# Side-chain swaps in a minibinder against endoribonuclease YbeY

The target is endoribonuclease YbeY from a Gammaproteobacteria bacterium.

Target sequence: MIQVAIQDASDLVPEAELSGAGIRELVRSSLTRFTREGAVTVRLVEEAESRELNRRWRGVDRPTNVLAFPSDRELGEIGDIVICMPLVRSESGGRGSTPAAHLAHLVVHGSLHLAGLDHHDPKQARAMESLESELLTQAGWPDPWAEERE

Starting binder sequence: MRRRRLSPAQLAYVKAIIEVLERIVREFERKREREGLTPEEARLYALYRRWWFRMLVAWFDGRSQ

Co-folded model of the target and the binder:
């Protein structure tokens, strides 16, 4: 079984529309076709922590909406996902979506990165986007790529 | 106050550990880019990356009021 821990290190509470149980289910559904067991941590953070992690991890000195930190599955761990909650709110406003729907998408996106999926080229990007659409719509969330396909 | 706040000396100590782990992780990354990692090296790299990440989280949590 995939075990999911949630660490809320932000002052923002997204529980009204996407519960901790909802986050855990999105992580599990995203990973179950790739692995049967392991541990994932989803950490919700403020801009300062996101910025420092992004600076140290990717060499970019600004906050980012999601970071994925893969681990070694032989150690019983899949990895960690860090989501910047202020960016979830600001980016959802600009997209015409809700913070909960955007959070759901970033959780799936980060989970697929932990599984080894990538979007470096257009073919990989389309494959990852198709899987994101499938996972989110099956879980009752809007398709984040619907307008892109029109 | 229930959550543990770290003293300035404890924060400095944690930060020193982060810097050591970061050097180790970057050495593994350089080797991976140059020639790849053996399976054992990949396991050690994953362990050090996770320890480095966990120490960063502890440092951030220890700074919180």
């Amino acid at each position: 079984m995939i075990q999911v821990a949630i660490q809320d290190a932000s002052d923002l509470v997204p529980e009204a529309e996407l519960s901790g149980a909802g986050i855990r289910e999105l992580v599990r559904s995203s990973l179950t076709r790739f692995t049967r067991e392991g541990a994932v941590t989803v950490r919700l953070v403020e801009e300062a922590e996101s910025r420092e992690l992004n600076r140290r991890w990717r060499g970019v000195d600004r906050p980012t909406n999601v970071l994925a930190f893969p681990s070694d599955r032989e150690l019983g761990e899949i990895g960690d996902i860090v989501i910047c909650m202020p960016l979830v709110r600001s980016e959802s406003g600009g997209r015409g979506s809700t913070p909960a729907a955007h959070l759901a998408h970033l959780v799936v996106h980060g989970s697929l990165h932990l599984a080894g999926l990538d979007h470096h080229d257009p073919k990989q990007a389309r494959a990852m986007e198709s899987l994101e659409s499938e996972l989110l719509t099956q879980a009752g969330w809007p398709d984040p790529w619907a307008e892109e396909r029109e | 106050m229930r959550r543990r706040r770290l003293s300035p000396a404890q924060l400095a100590y944690v930060k020193a550990i982060i810097e050591v782990l970061e050097r180790i992780v970057r050495e593994f990354e350089r080797k991976r880019e140059r020639e790849g990692l053996t399976p054992e090296e990949a396991r050690l790299y994953a362990l050090y990356r996770r320890w480095w990440f966990r120490m960063l989280v502890a440092w951030f949590d220890g700074r919180s009021q």

Every structure and change in binding described here is a prediction; none has been measured.

## 1. Leu47→Ile/Phe60→Met

The double swap Leu47→Ile/Phe60→Met, in the binder's second helix, is predicted to diminish binding. Leu47 originally rests against target Leu75, and Phe60 against target Glu49 and Glu52. The mutant cannot be placed reliably on the target, and neither swap can be blamed alone. The starting sequence remains the working design.

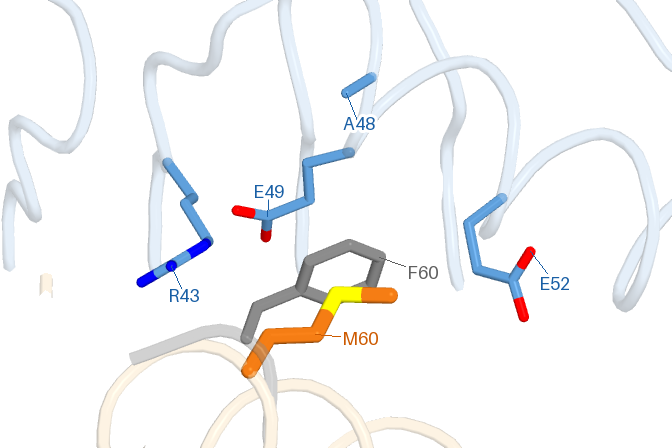
Phe60→Met near target Glu49 and Glu52, with the old side chain gray, the new one orange and target residues blue. Here and below, any dashes link polar atoms that lie close in one sampled model; some don't hold up in repeat predictions, and the text doesn't count them.

## 2. Ala46→Val

Ala46→Val, in helix 2, is predicted to be tolerated. Alanine touches target Asp72, and valine also reaches Ser71. Extra nonpolar bulk seems to offer little against this polar loop, and alanine stays.

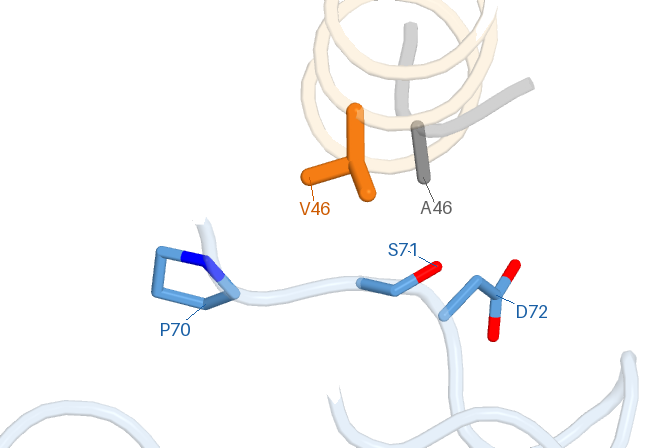
Ala46→Val beside target Pro70, Ser71 and Asp72.

## 3. Trp59→Tyr/Phe60→Tyr

With Trp59→Tyr/Phe60→Tyr, computed binding goes down. Trp59 has no lasting target contact, whereas Phe60 lies against target Glu49 and Glu52. An added hydroxyl may fit poorly there, but the mutant's placement is uncertain and either swap could be responsible. Both are dropped.

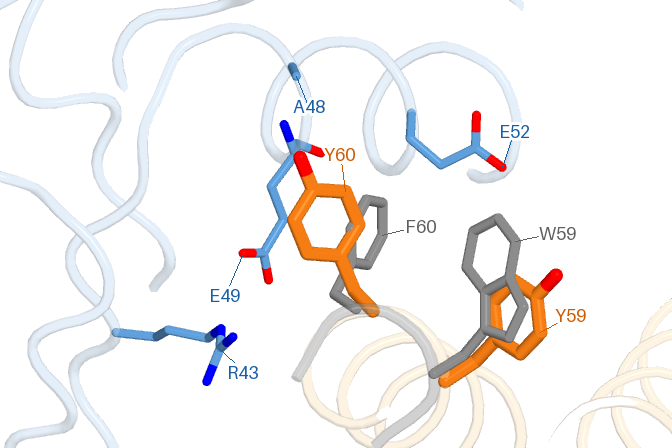
Trp59→Tyr/Phe60→Tyr with target Arg43, Glu49 and Glu52.

## 4. Phe53→Arg

Predicted affinity decreases with Phe53→Arg in helix 2. The phenyl ring sits among target Leu53, Phe69, Asp80 and Val82, while the arginine mutant finds no dependable binding position. This largely hydrophobic patch probably disfavors a buried charge, even with an aspartate nearby. Phenylalanine stays.

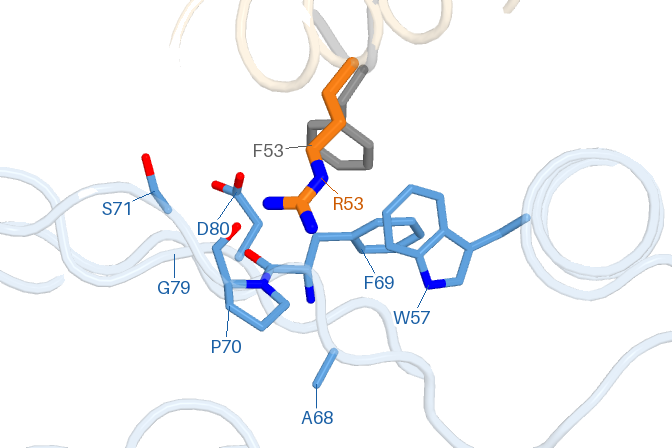
Phe53→Arg, overlaid on the earlier design's pose, near target Phe69 and Asp80.

## 5. Glu29→Arg

Glu29→Arg, in helix 1, is predicted to boost binding. Glutamate only grazes target Trp57; arginine lies against that residue and hydrogen-bonds to its backbone. The gain plausibly comes from a longer side chain that can donate a hydrogen bond, as a carboxylate cannot. Arg29 enters the working design.

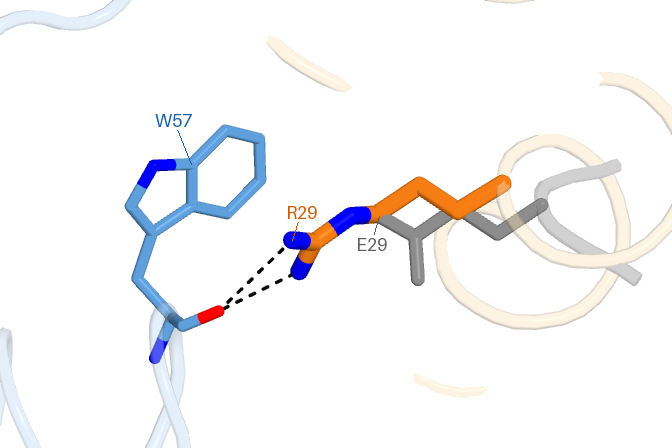
Glu29→Arg beside target Trp57.

## 6. Trp52→Tyr

Computed binding goes down sharply with Trp52→Tyr in helix 2. The indole spans target Arg56, Trp57 and Phe69, and without it no well-defined complex emerges. Tyrosine is also aromatic, but its single ring may be too small to cover this surface. Tryptophan is retained.

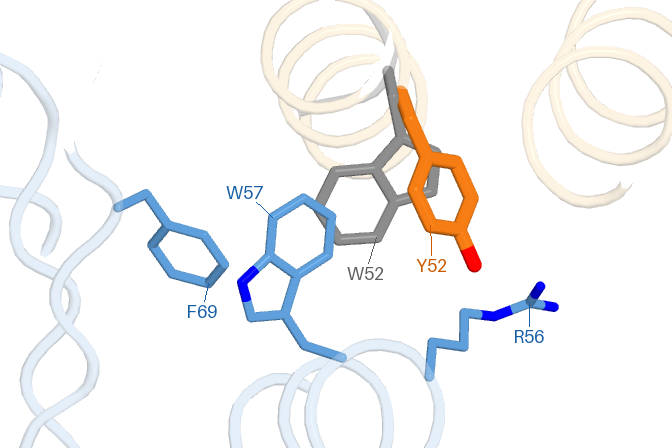
Trp52→Tyr among target Arg56, Trp57 and Phe69.

## 7. Leu56→Gln/Asp61→Met

The helix 2 pair Leu56→Gln/Asp61→Met is predicted to be severely damaging. Leu56 nestles against target Leu53 and Arg56, and Asp61 forms a salt bridge with target Arg43. The mutant's own contacts are uncertain. Making a hydrophobic contact polar and removing a paired charge could each be costly, and neither swap is kept.

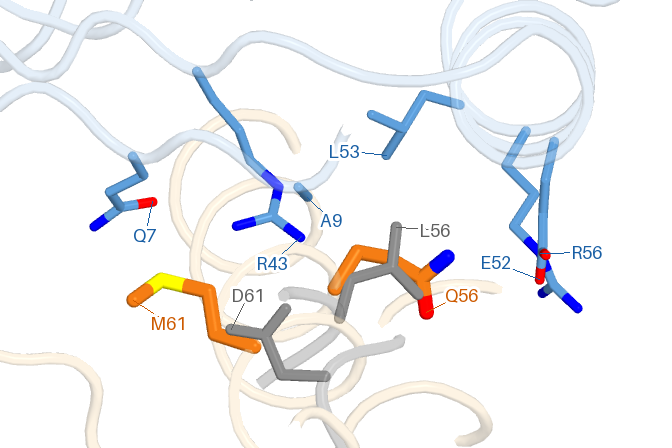
Leu56→Gln/Asp61→Met with target Arg43, Leu53 and Arg56.

## 8. Arg49→Trp

Arg49→Trp, in helix 2, is predicted to diminish binding greatly. Arginine lies along target Trp57, whereas the mutant has no convincing fit to the target. A rigid indole probably cannot stand in for a flexible chain with a charged, hydrogen-bonding tip. Arginine stays.

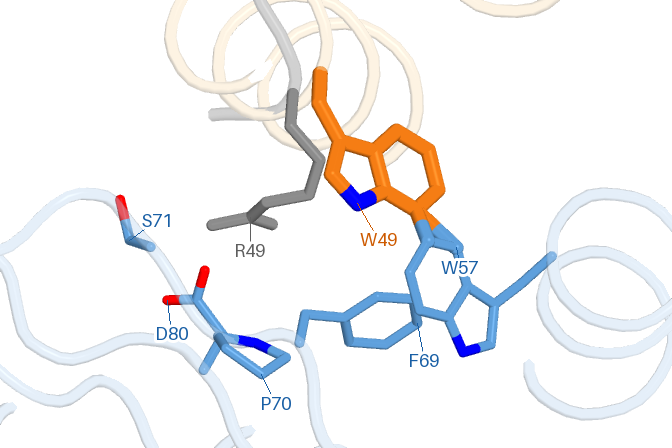
Arg49→Trp near target Trp57, Phe69, Pro70 and Asp80.

## 9. Tyr45→Lys/Arg49→Phe

Predicted affinity decreases steeply with Tyr45→Lys/Arg49→Phe. Beforehand, Tyr45 brushes target Trp57 and Arg49 rests on it; afterward, the binding geometry is unresolved. The result agrees with an aromatic ring being a poor substitute at position 49, although Lys45 may contribute. Both swaps are discarded.

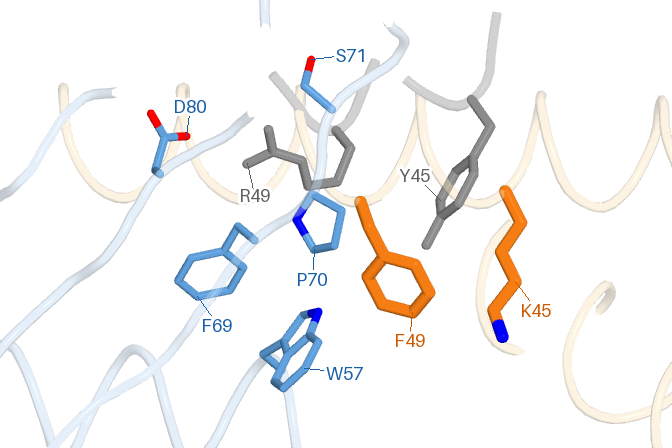
Tyr45→Lys/Arg49→Phe near target Trp57, Pro70 and Ser71.

## 10. Val25→Pro

Val25→Pro, in helix 1, is predicted to be damaging. The contacts do not explain this well: proline meets target Trp57 more fully than valine does, as does binder Tyr45, and binder Glu19 gains a salt bridge to target Arg56. Binder Lys15 does bring a like charge near that arginine, and proline, lacking a backbone NH, may strain the helix. Valine remains.

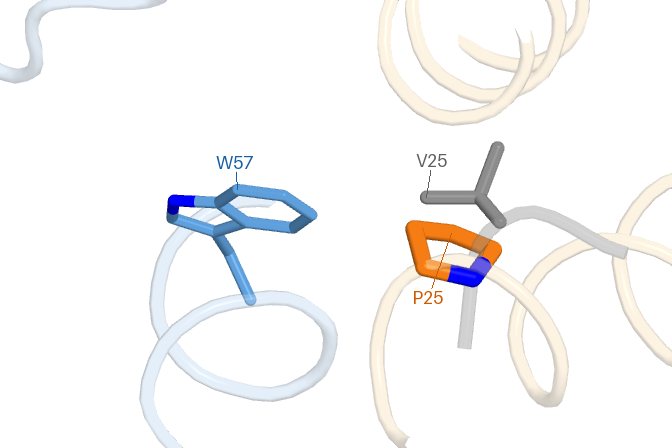
Val25→Pro beside target Trp57.

## 11. Phe53→Lys

With Phe53→Lys, computed binding goes down by a wide margin. The ring that meets target Phe69, Asp80 and Val82 is removed, and the mutant cannot be positioned with confidence. Together with the arginine mutant, this suggests that the patch needs nonpolar coverage more than a partner for its aspartate. Phe53 is kept.

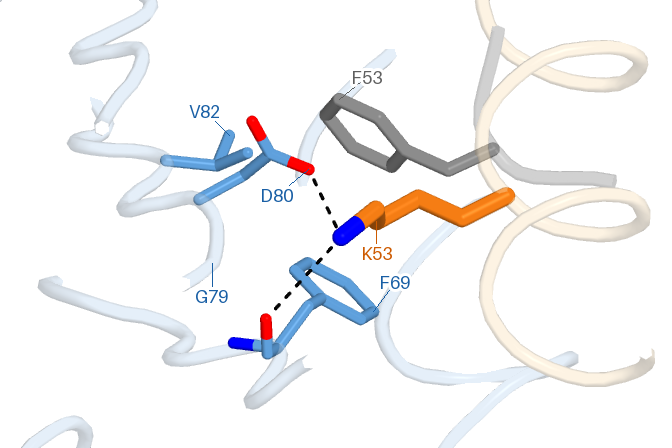
Phe53→Lys facing target Phe69, Asp80 and Val82.

## 12. Glu22→Asp

Predicted affinity increases with Glu22→Asp in helix 1. Both acids form a salt bridge with target Arg56, and glutamate also leans against it, so no new contact accounts for the gain. The shorter chain may give up less freedom in forming the same ion pair. Asp22 is carried forward.

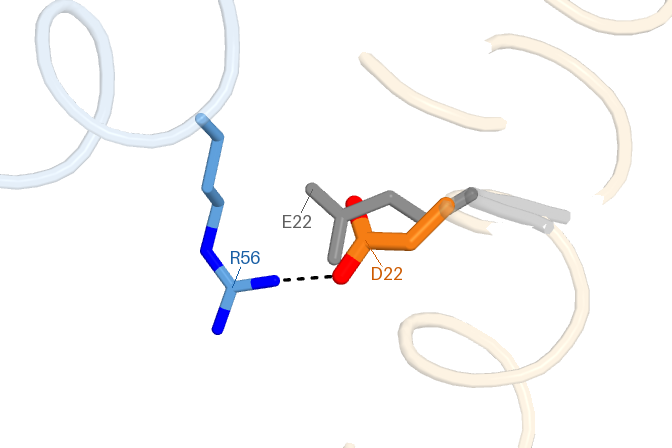
Glu22→Asp beside target Arg56.

## 13. Ala46→Asn

Ala46→Asn is predicted to be advantageous. Where alanine meets only target Asp72, asparagine also reaches Ser71 and Glu77 and hydrogen-bonds to the Asp72 backbone. Since valine brought no benefit here, polar bonding is a likelier cause than size.

Neighboring contacts shift too. Binder Ala42 now touches target Asp72, binder Tyr45 bonds to the backbone of target Pro70, and binder Arg49 moves its backbone hydrogen bond from target Pro70 to Phe69. Binder Leu47 leaves target Leu75, and binder Arg54 loses a salt bridge to target Glu77. Asn46 joins the working design.

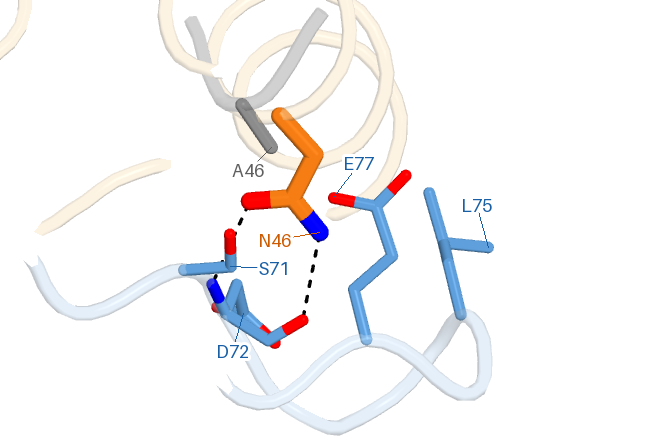
Ala46→Asn against target Ser71, Asp72 and Glu77.

## 14. Arg3→Tyr

Arg3→Tyr leaves computed binding essentially unchanged. In this comparison, neither side chain holds a lasting target contact from its loop near the binder's N terminus, which may explain the indifference. Arg3 stays.

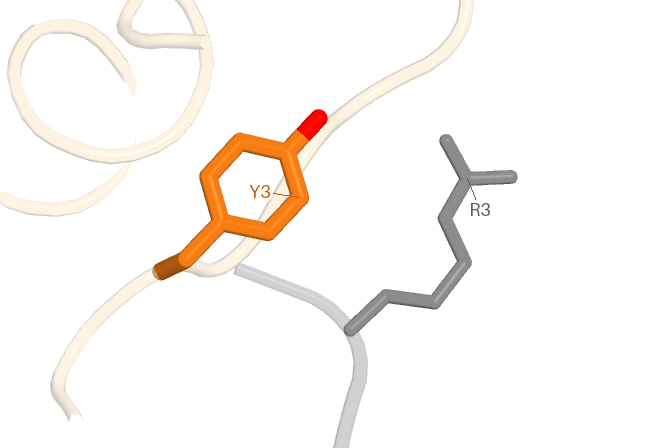
Arg3→Tyr, with the old binder overlaid on the new pose and no target residue near enough to draw.

## 15. Arg50→Asn

Arg50→Asn, in helix 2, is predicted to be tolerated. A salt bridge to target Glu77 becomes a hydrogen bond, suggesting that a neutral polar partner suffices. Elsewhere, binder Arg49 loses contact with target Trp57, and binder Lys15 approaches target Arg56. The swap is not adopted.

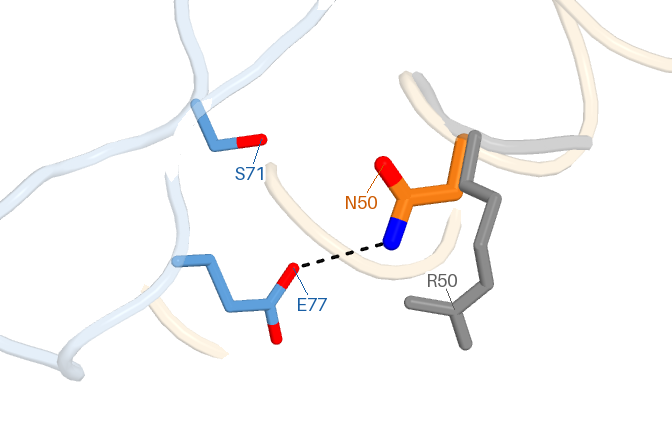
Arg50→Asn near target Ser71 and Glu77.

## 16. Phe28→Leu/Ala42→Lys

Computed binding goes up with Phe28→Leu/Ala42→Lys. Position 28, in helix 1, makes no consistent target contact with either side chain. Lys42, in helix 2, keeps alanine's contact with target Asp72 and adds a salt bridge to target Glu74, while binder Lys15 again nears the like-charged target Arg56. Charge pairing with the acidic loop is a plausible cause, but neither swap is tested alone. Both enter the working design.

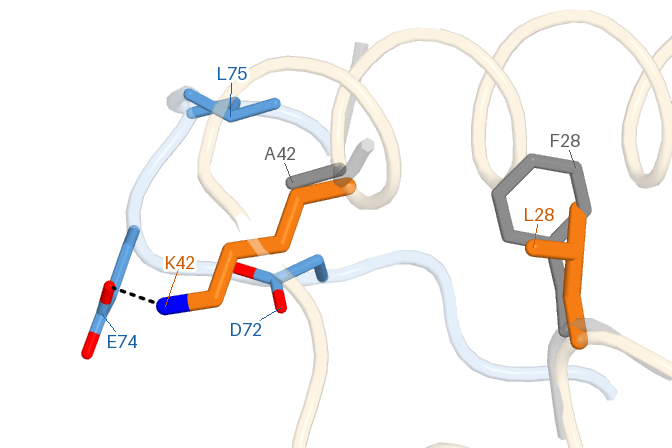
Phe28→Leu/Ala42→Lys with target Asp72, Glu74 and Leu75.

## 17. Phe60→Leu

Phe60→Leu is predicted to diminish binding. Both side chains touch target Glu49, Glu52 and Leu53, but the flat ring may cover this helical surface better. In the mutant, binder Asp61 also comes close to target Glu49, a possible repulsion, although binder Lys15 moves away from target Arg56. Phenylalanine is retained.

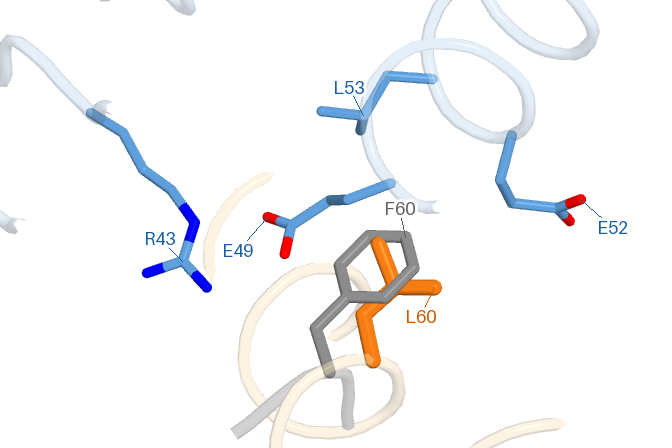
Phe60→Leu against target Glu49, Glu52 and Leu53.

## 18. Arg43→Pro

Predicted affinity holds about level with Arg43→Pro in the binder's second helix. Proline settles against target Leu75, which arginine only skims. Binder Arg32 gains a salt bridge to target Asp72, and binder Lys15 withdraws from target Arg56. These changes look favorable, so the contacts leave the neutral result unexplained. The swap is not kept.

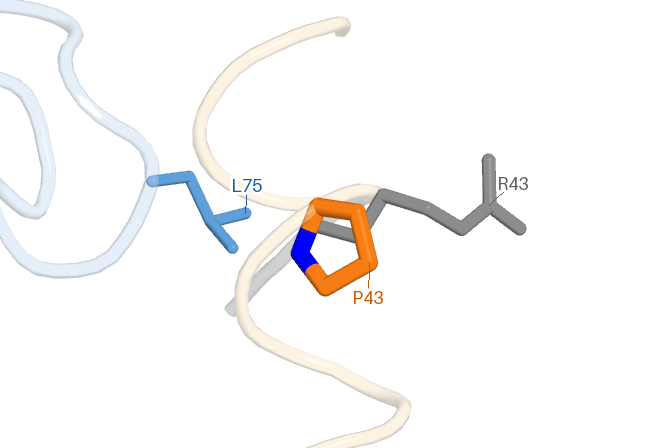
Arg43→Pro beside target Leu75.

## What YbeY wants from a binder

The best design carries Glu22→Asp/Phe28→Leu/Glu29→Arg/Ala42→Lys/Ala46→Asn. Its predicted binding is far better than that of the starting design, and its interface is modelled with confidence.

Final binder sequence: MRRRRLSPAQLAYVKAIIEVLDRIVRELRRKREREGLTPEEKRLYNLYRRWWFRMLVAWFDGRSQ

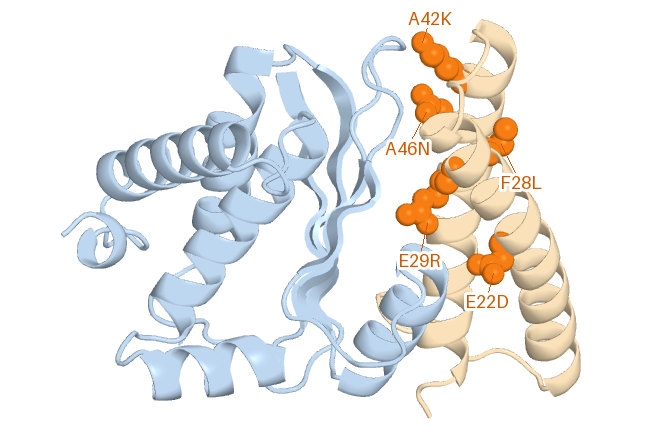
The final complex, with the target pale blue, the binder pale orange and side chains that differ from the start as orange spheres.

The predictions favor a hydrophobic face on binder helix 2: Trp52 over target Trp57 and Phe69, Phe53 over target Phe69 and Val82, and Phe60 against target Glu49, Glu52 and Leu53. They also favor arginine at binder position 49, which in the final model touches target Trp57, hydrogen-bonds to target Phe69 and Ser71, and pairs with target Asp80. Binder Leu56 and Asp61 appear worth preserving, though they are tested only together.

Around this core, the predictions favor well-matched polar groups: a short acid at position 22 for target Arg56, arginine at 29 for the backbone of target Trp57, and asparagine at 46 for the backbone of target Asp72. Lysine at 42, facing target Glu74, is favored in combination with leucine at 28. Binder positions 3, 43 and 50 tolerate the swaps tried.

The changes to avoid, by these predictions, are a positive charge at binder position 53, a smaller ring at 52, an aromatic residue at 49, leucine at 60 and proline at 25.